Scientist: The target is an antitoxin Xre/MbcA/ParS-like toxin-binding domain-containing protein from Gammaproteobacteria: MGMLHEKLGLPKGHYYLHVAVLAGLPASLVSDLASELERSPAQIAEWITVSPGSAVMSIQAGEVFCRLIETLDALLELHEGDLGGTLRWLTTPNVVLSNEAPVELLVTEFGTRAVRQAIRAIEYGLPV

The starting design is a 77-residue minibinder: SKYERAIEFVREAAEEAKRGPLNPESIVRLIRRFKEIVNSEDFSEEEKRSLLRQFRLKLGSDPEELLRLVERLRRLQ

Computed backbone of the complex, before any changes:
């Protein structure tokens, strides 16, 4: 599991993460992530489409949140810890993703798979 | 320095990307040529991997990301 996953106290393993998401991830994790990224909680909330005022995330928001954490951890590794570069890649339209910002694709499982494929291609030196 | 050719190539790639969106064929060509330059210089294997990774990360994104890479590489030489 990656650095942010561990720092945010998310359970290790897909089954336990599934259980945690079904139970409702604490909305305070949005503020915790915002602190780690040196960004506003409002920006994080927008990325995962969380409704304001709820103490826990919906299942949908929790899934997007976990996809975001996984994506950020992979990008931080590729960027060798460069947080600014990581966040710019995440939010800048990219030609290999049909000129969409990678963060916008995380709202669906298929969009997340497309982002993951782009990251793996960079990591392993594969053509896109 | 051993970075000079790589820096010039990244800058040229940024100028190409500014003139219009890169297409997949241009991306493949640019990666191949950068790989040739990096392999022709006296970089360690770890340095080669890092340079290729960083170039691929920025290619296809905002052209200003490539210019940021130029500045990072200038600081390393």
């Amino acid at each position: 599991m990656g650095m942010l996953h561990e720092k945010l106290g998310l359970p290790k393993g897909h089954y336990y993460l599934h259980v945690a998401v079904l139970a409702g991830l604490p909305a305070s994790l949005v503020s915790d992530l915002a602190s780690e990224l040196e960004r506003s909680p409002a920006q994080i909330a927008e990325w995962i489409t969380v409704s304001p005022g709820s103490a826990v995330m919906s299942i949908q928001a929790g899934e997007v949140f976990c996809r975001l954490i996984e994506t950020l951890d992979a990008l931080l590794e590729l960027h060798e810890g460069d947080l600014g570069g990581t966040l710019r890649w995440l939010t800048t339209p990219n030609v290999v993703l049909s000129n969409e910002a990678p963060v916008e694709l995380l709202v669906t499982e298929f969009g997340t798979r497309a982002v993951r494929q782009a990251i793996r291609a960079i990591e392993y030196g594969l053509p896109v | 320095s051993k970075y000079e050719r790589a820096i010039e190539f990244v800058r040229e790639a940024a100028e190409e990307a500014k003139r219009g969106p890169l297409n997949p064929e241009s991306i493949v060509r640019l990666i191949r040529r950068f790989k040739e330059i990096v392999n022709s210089e006296d970089f360690s294997e770890e340095e080669k991997r890092s340079l290729l990774r960083q170039f691929r990360l920025k290619l296809g994104s905002d052209p200003e990301e490539l210019l940021r890479l130029v500045e990072r590489l200038r600081r390393l030489q």

Where do they meet?

Colleague: The structures and binding effects are all computed, with no experimental measurements behind them. On binder helix 3, L57 lies against target L78, H79, W89 and I122, R53 forms a salt bridge with target E80, and G60 makes a backbone hydrogen bond to target V95. Binder helix 4 pairs E65 with target R88, while helix 2 also reaches target V95.

Scientist: Binder R53 rests on target L78 as well as pairing with E80. Does the R53E variant lose affinity?

Colleague: Yes, it is predicted to, and no reliable bound arrangement emerges. Reversing the charge probably turns attraction to target E80 into repulsion. The starting design remains the parent, the best so far and the base for each new variant.

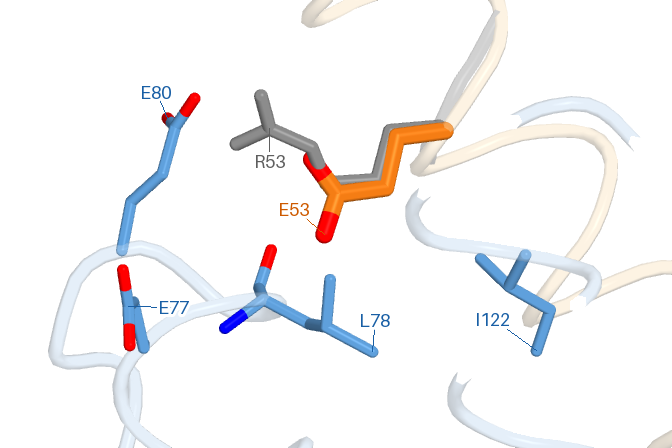
R53E overlaid on the parent's pose near target L78, E80 and I122, with the old side chain gray, the new one orange and target residues blue. Throughout, dashed lines are the polar contacts of just the one model drawn; a bond that most other predictions lack is treated as absent in the text.

Scientist: R53W+G60S+D62N changes that arginine, the glycine bonded to target V95, and a loop aspartate grazing target T92. Summarise the binding consequence.

Colleague: Reduced binding is predicted, with the binder's placement uncertain. Tryptophan cannot keep the salt bridge, though any of the three mutations could contribute.

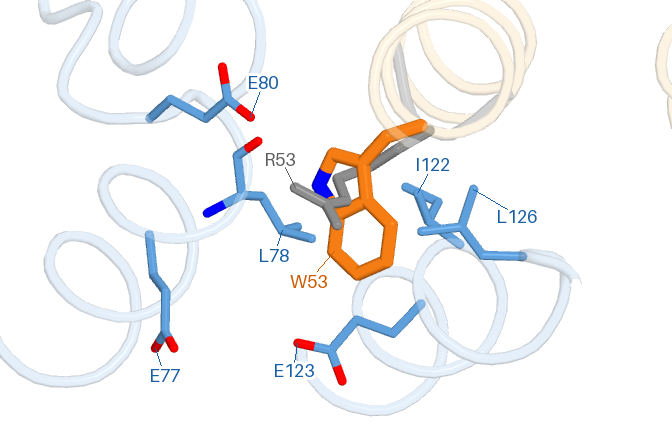
R53W near target L78, E80, I122 and E123.

Scientist: Binder loop residue L22 brushes target V95, while E65 and R68 both lie against target R88. Might L22Y+E65K+R68A make this a weaker binder?

Colleague: Yes, weaker in the prediction, with no clear docking. R68A removes a positive charge near target R88, but E65K adds one and gives up the salt bridge, which may explain the loss.

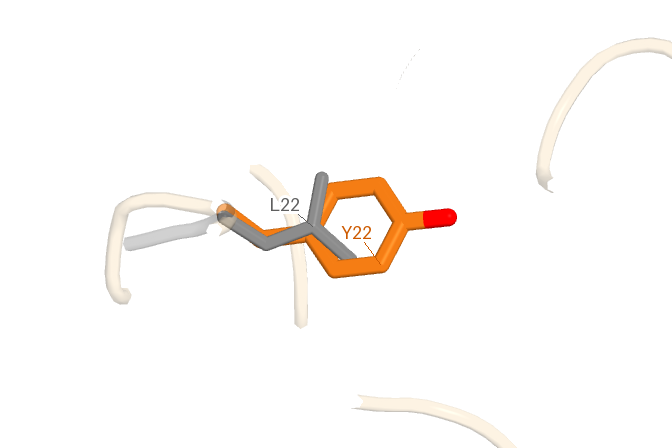
L22Y overlaid on the parent's pose, with no target residue close enough to show.

Scientist: L22W+L57M+K58E alters that loop leucine, the leucine against target L78, H79, W89 and I122, and a lysine hydrogen-bonded to target H79. Is affinity lost?

Colleague: Yes, computed affinity falls, and the new contacts are unresolved. Methionine may fit less snugly, or glutamate may upset the bond to target H79, but the effects cannot be separated.

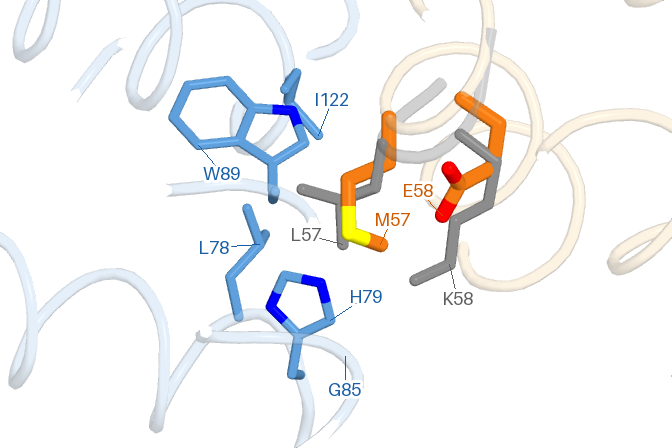
L57M+K58E beside target L78, H79, W89 and I122.

Scientist: I27, on binder helix 2, leans on target V95. What does I27V do to binding?

Colleague: It enhances predicted binding, so this variant becomes the parent. Valine is one carbon smaller and only skims target V95; the contacts don't explain the gain.

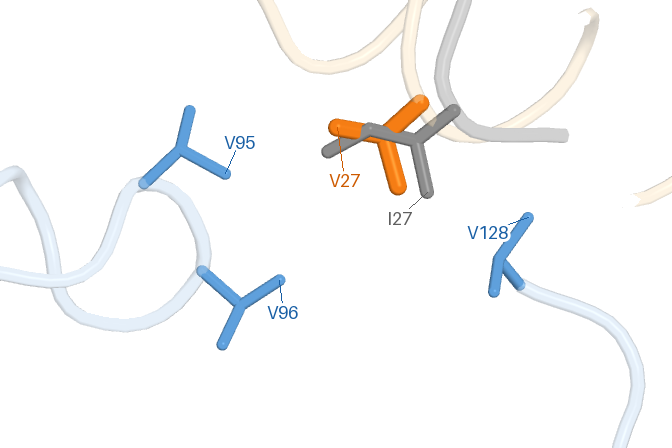
I27V with target V95, V96 and V128.

Scientist: S61, on binder helix 3, lightly touches target T92, P93 and N94. I wonder whether S61M makes a weaker binder.

Colleague: Yes, a far weaker one is predicted, with no dependable placement. The longer side chain may be hard to accommodate beside that target loop in this parent.

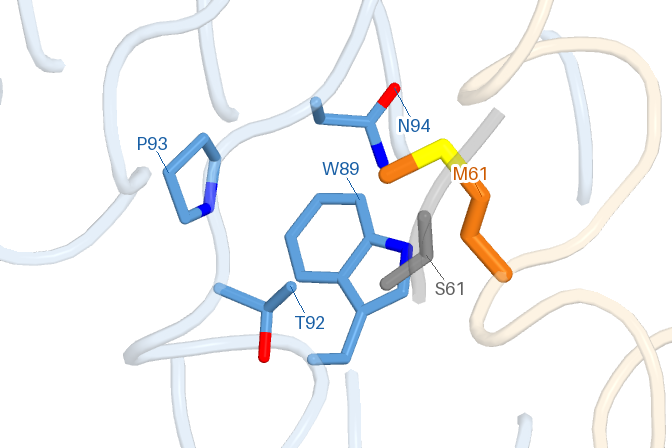
S61M overlaid on the parent's pose near target W89, T92, P93 and N94.

Scientist: Binder D62 just reaches target T92. Does D62N alone lose affinity?

Colleague: Yes, modelled affinity drops, and the bound geometry is uncertain. Asparagine is similar in size but neutral, so the charge may matter here, though so faint a contact explains little.

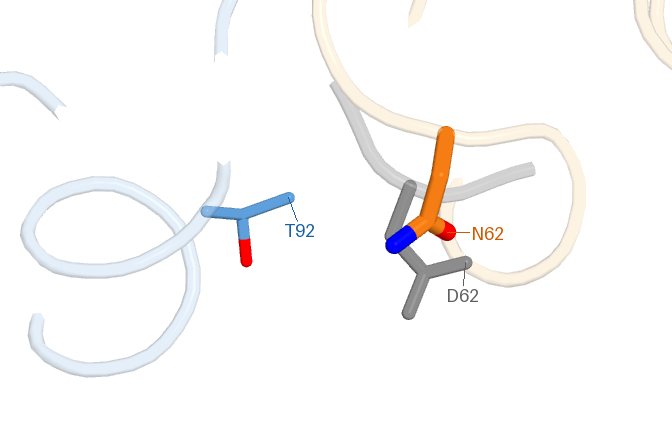
D62N beside target T92.

Scientist: Binder E65 lies along target R88 and forms a salt bridge with it. Summarise the consequence of E65W.

Colleague: Reduced predicted binding, without a trustworthy pose. Tryptophan can stack against arginine, but that apparently does not replace the charge pair.

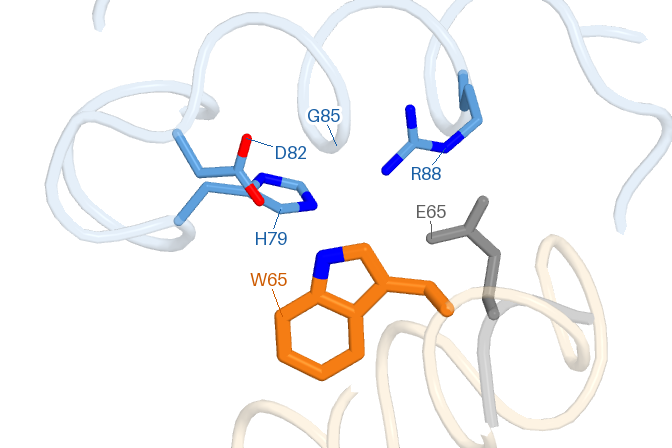
E65W overlaid on the parent's pose near target H79, G85 and R88.

Scientist: Would E65M, replacing the same partner of target R88, make a weaker binder?

Colleague: Yes, it is expected to be weaker, and its contacts are unclear. Both a flexible side chain and an aromatic one fall short, suggesting that the negative charge is what counts.

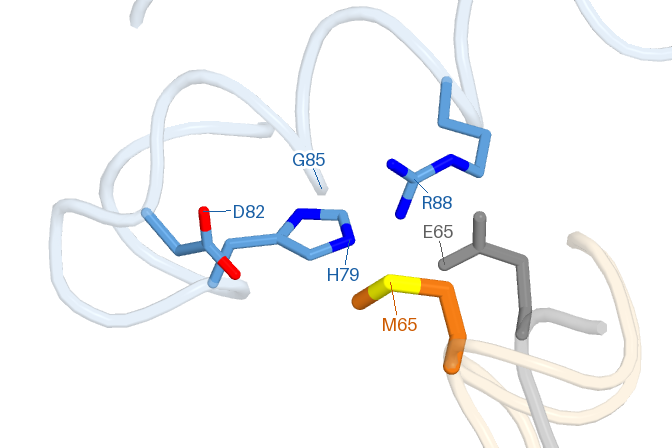
E65M near target H79, G85 and R88.

Scientist: Binder P24 grazes target V95, S61 skims target T92 through N94, and R74 has no lasting contact. Does P24L+S61M+R74K lose affinity?

Colleague: Yes, the predicted loss is large, and no settled complex appears. S61M does similar damage alone, so it may be sufficient, but that does not clear the other mutations.

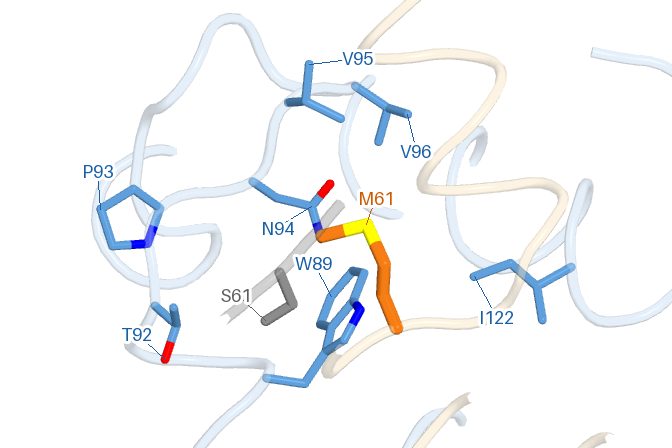
S61M from this variant overlaid on the parent's pose near target W89, T92, N94 and V95.

Scientist: In this parent, binder L57 nestles against target L78, H79 and I122, with its backbone bonded to target W89. What follows from L57Y?

Colleague: Greatly reduced binding in the prediction, with no reliable fit. Tyrosine's rigid ring is probably too bulky for the space between these target helices.

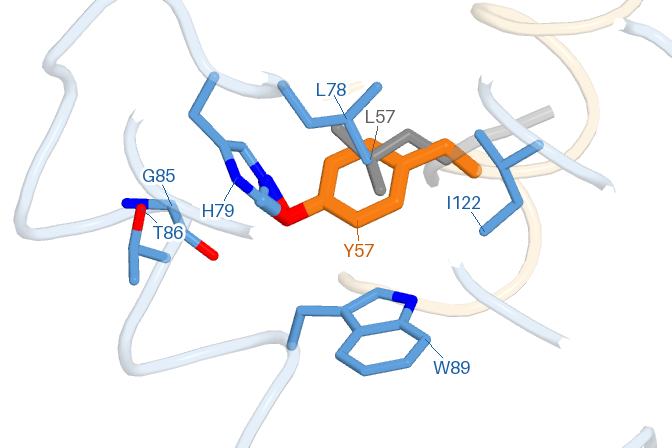
L57Y among target L78, H79, W89 and I122.

Scientist: Binder V28 contacts target V128, R68 sits by target R88, and R72 pairs with target E80. Could you tell me whether V28L+R68E+R72E weakens binding?

Colleague: Yes, computed binding is far weaker, and the docking is unresolved. R68E might attract target R88, but R72E puts like charges where a salt bridge was. Neither is separated from V28L.

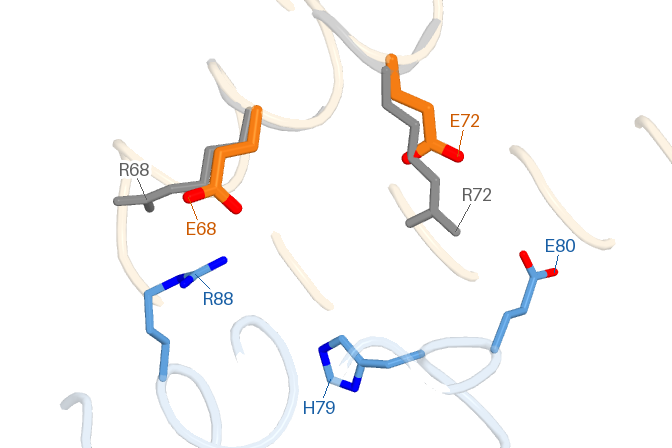
R68E+R72E overlaid on the parent's pose near target H79, E80 and R88.

Scientist: R53F+L57P+E65L replaces the binder's partners for target E80 and R88, plus the leucine against target I122. Does it lose affinity?

Colleague: Yes, a great deal by prediction, leaving no credible pose. Both salt bridges become impossible, and proline probably distorts binder helix 3, so there are several plausible causes.

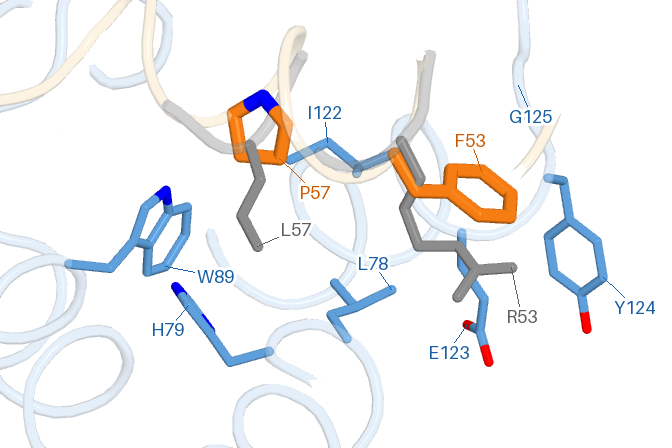
R53F+L57P overlaid on the parent's pose near target L78, H79, W89 and I122.

Scientist: Binder R56 lies on target I122 and G125 and bonds to the backbone of target A121 and L126. Binder G60 and E65 hold target V95 and R88 respectively. Summarise the effect of R56L+G60I+E65I.

Colleague: Sharply reduced predicted binding, with placement in doubt. Hydrocarbon side chains cannot supply the polar bonds of arginine or glutamate, and isoleucine may block the close approach glycine allows. Their shares are unknown.

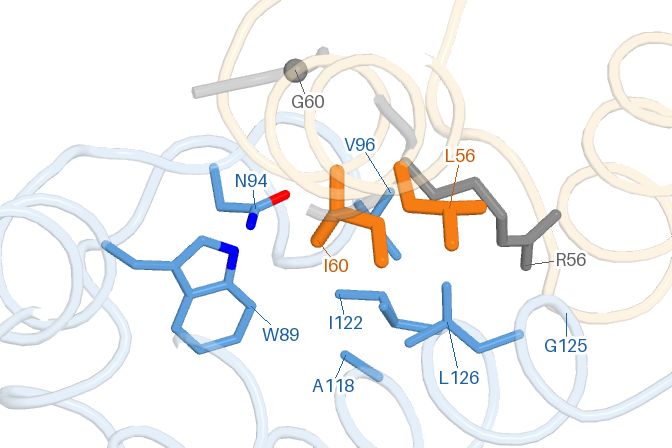
R56L+G60I near target W89, N94, I122, G125 and L126.

Scientist: V28, on binder helix 2, rests against target V128, the end of the chain. I wonder if V28N makes a weaker binder.

Colleague: Not weaker; far stronger in the prediction, and it joins I27V in the parent. N28 hydrogen-bonds to the backbone of target V128. Binder V27 now touches that valine too, while R53 gains contact with target I122 and a bond to the backbone of target E123. The amide plausibly secures the target's tail through a bond that valine's side chain cannot make.

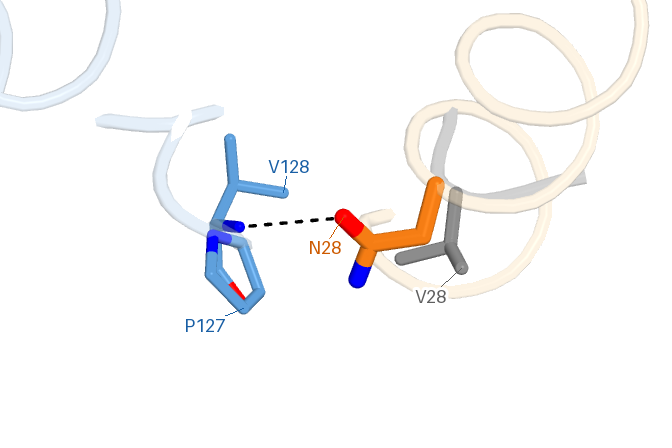
V28N beside target P127 and V128.

Scientist: Binder L59 brushes target N94, S61 skims target T92 through N94, and D62 grazes target T92. Does L59V+S61M+D62N lose affinity?

Colleague: No, it gains predicted affinity, and all three mutations enter the parent. M61 lies against target R88, W89 and T92, V59 has no stable contact, and N62 still grazes target T92. Binder P24 and V27 settle onto target V95, and N28 onto target P127. Binder S50 loses its bond to target E80, and R53 lets go of target I122 and E123.

S61M and D62N each hurt alone in the earlier parent. Perhaps L59V, V28N or the combination lets the binder sit so that methionine fits, but no variant isolates the cause.

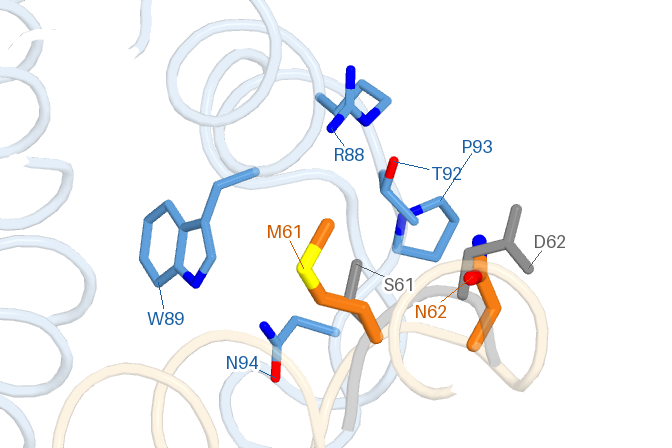
S61M+D62N near target R88, W89, T92, P93 and N94.

Scientist: Binder L57 contacts target L78, H79 and I122, M61 covers target R88, W89 and T92, and E65 pairs with target R88. What is the consequence of L57F+M61N+E65W?

Colleague: Much reduced binding is predicted, with no well-defined complex. E65W is unfavorable alone in an earlier parent, phenylalanine may crowd the site as tyrosine seems to, and asparagine probably gives up methionine's packing.

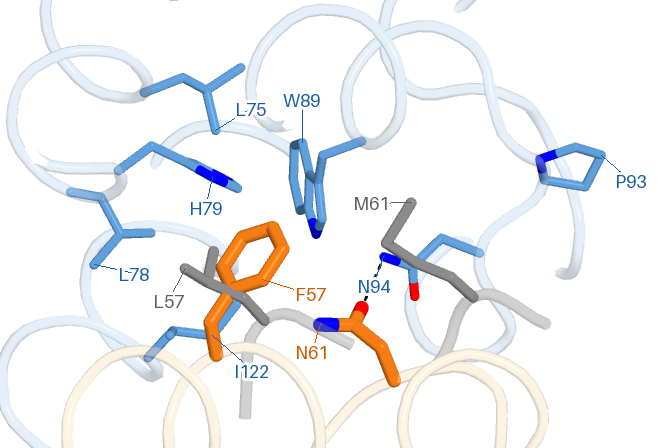
L57F+M61N near target L78, H79, W89, N94 and I122.

Scientist: Binder N28 touches target P127 and bonds to the backbone of target V128. Might N28A make a weaker binder?

Colleague: Not weaker, just about equivalent by prediction, so the parent keeps N28. Alanine makes no persistent contact, and binder V27 loses its hold on target V128. The hydrogen bond therefore looks dispensable here, and the V28N gain may owe something to removing valine, whose branched side chain suits helices poorly.

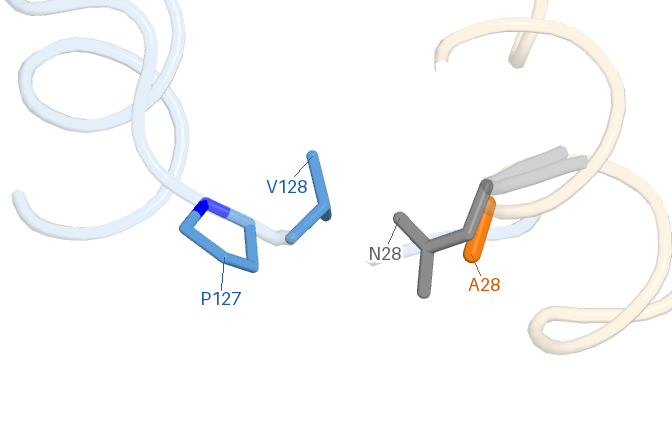
N28A beside target P127 and V128.

Scientist: Does L57N, replacing the binder leucine against target L78, H79 and I122, lose affinity?

Colleague: No, predicted affinity is roughly preserved, and the parent stays. N57 hydrogen-bonds to target H79 and W89 and still touches I122, while binder R56 gains a bond to the backbone of target I122. Binder N28 and E65 lose their packing on target P127 and R88 respectively, and R53 loses a bond to the backbone of target L78. Asparagine is close to leucine in size, so the new polar bonds plausibly offset those losses.

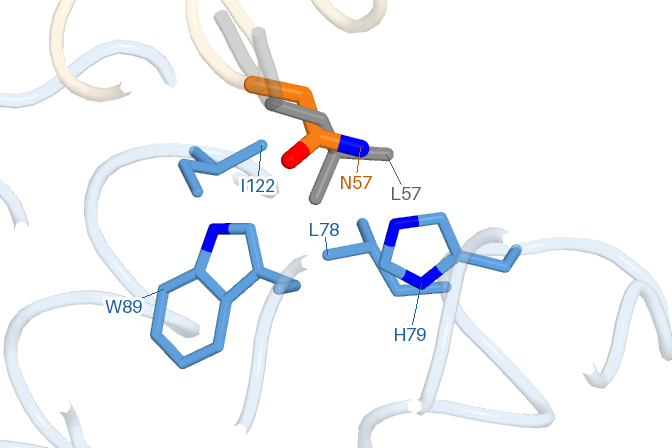
L57N among target L78, H79, W89 and I122.

Scientist: Which design is best overall?

Colleague: I27V+V28N+L59V+S61M+D62N, which has a confidently modelled interface and is predicted to bind far better than the start: SKYERAIEFVREAAEEAKRGPLNPESVNRLIRRFKEIVNSEDFSEEEKRSLLRQFRLKVGMNPEELLRLVERLRRLQ

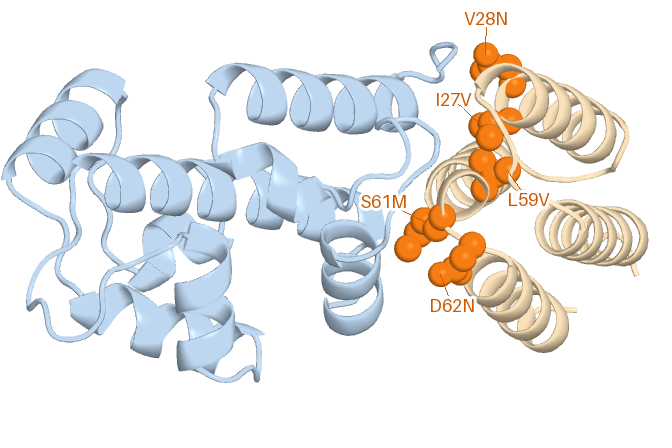
The whole final complex, with the target pale blue, the binder pale orange and side chains that differ from the start as orange spheres.

Scientist: What does this target want from a binder?

Colleague: The predictions favor a compact center flanked by complementary charges. Binder position 57 suits leucine or asparagine against target H79, W89 and I122. Around it, they favor arginine at 53 for target E80 and glutamate at 65 for target R88. Keeping binder R56 against target I122 and G60 against the backbone of target V95 looks prudent, though those change only alongside other mutations.

On binder helix 2, valine is preferred to isoleucine at 27, and asparagine or alanine serves at 28, near the target's tail. Methionine at binder 61 can cover target R88, W89 and T92, but is favored only together with L59V and D62N in a parent carrying V28N.

The predictions argue against aromatic rings or proline at binder 57, a negative charge facing target E80, and giving up the glutamate facing target R88. They also caution against assuming that a mutation behaves the same way once its neighbors change.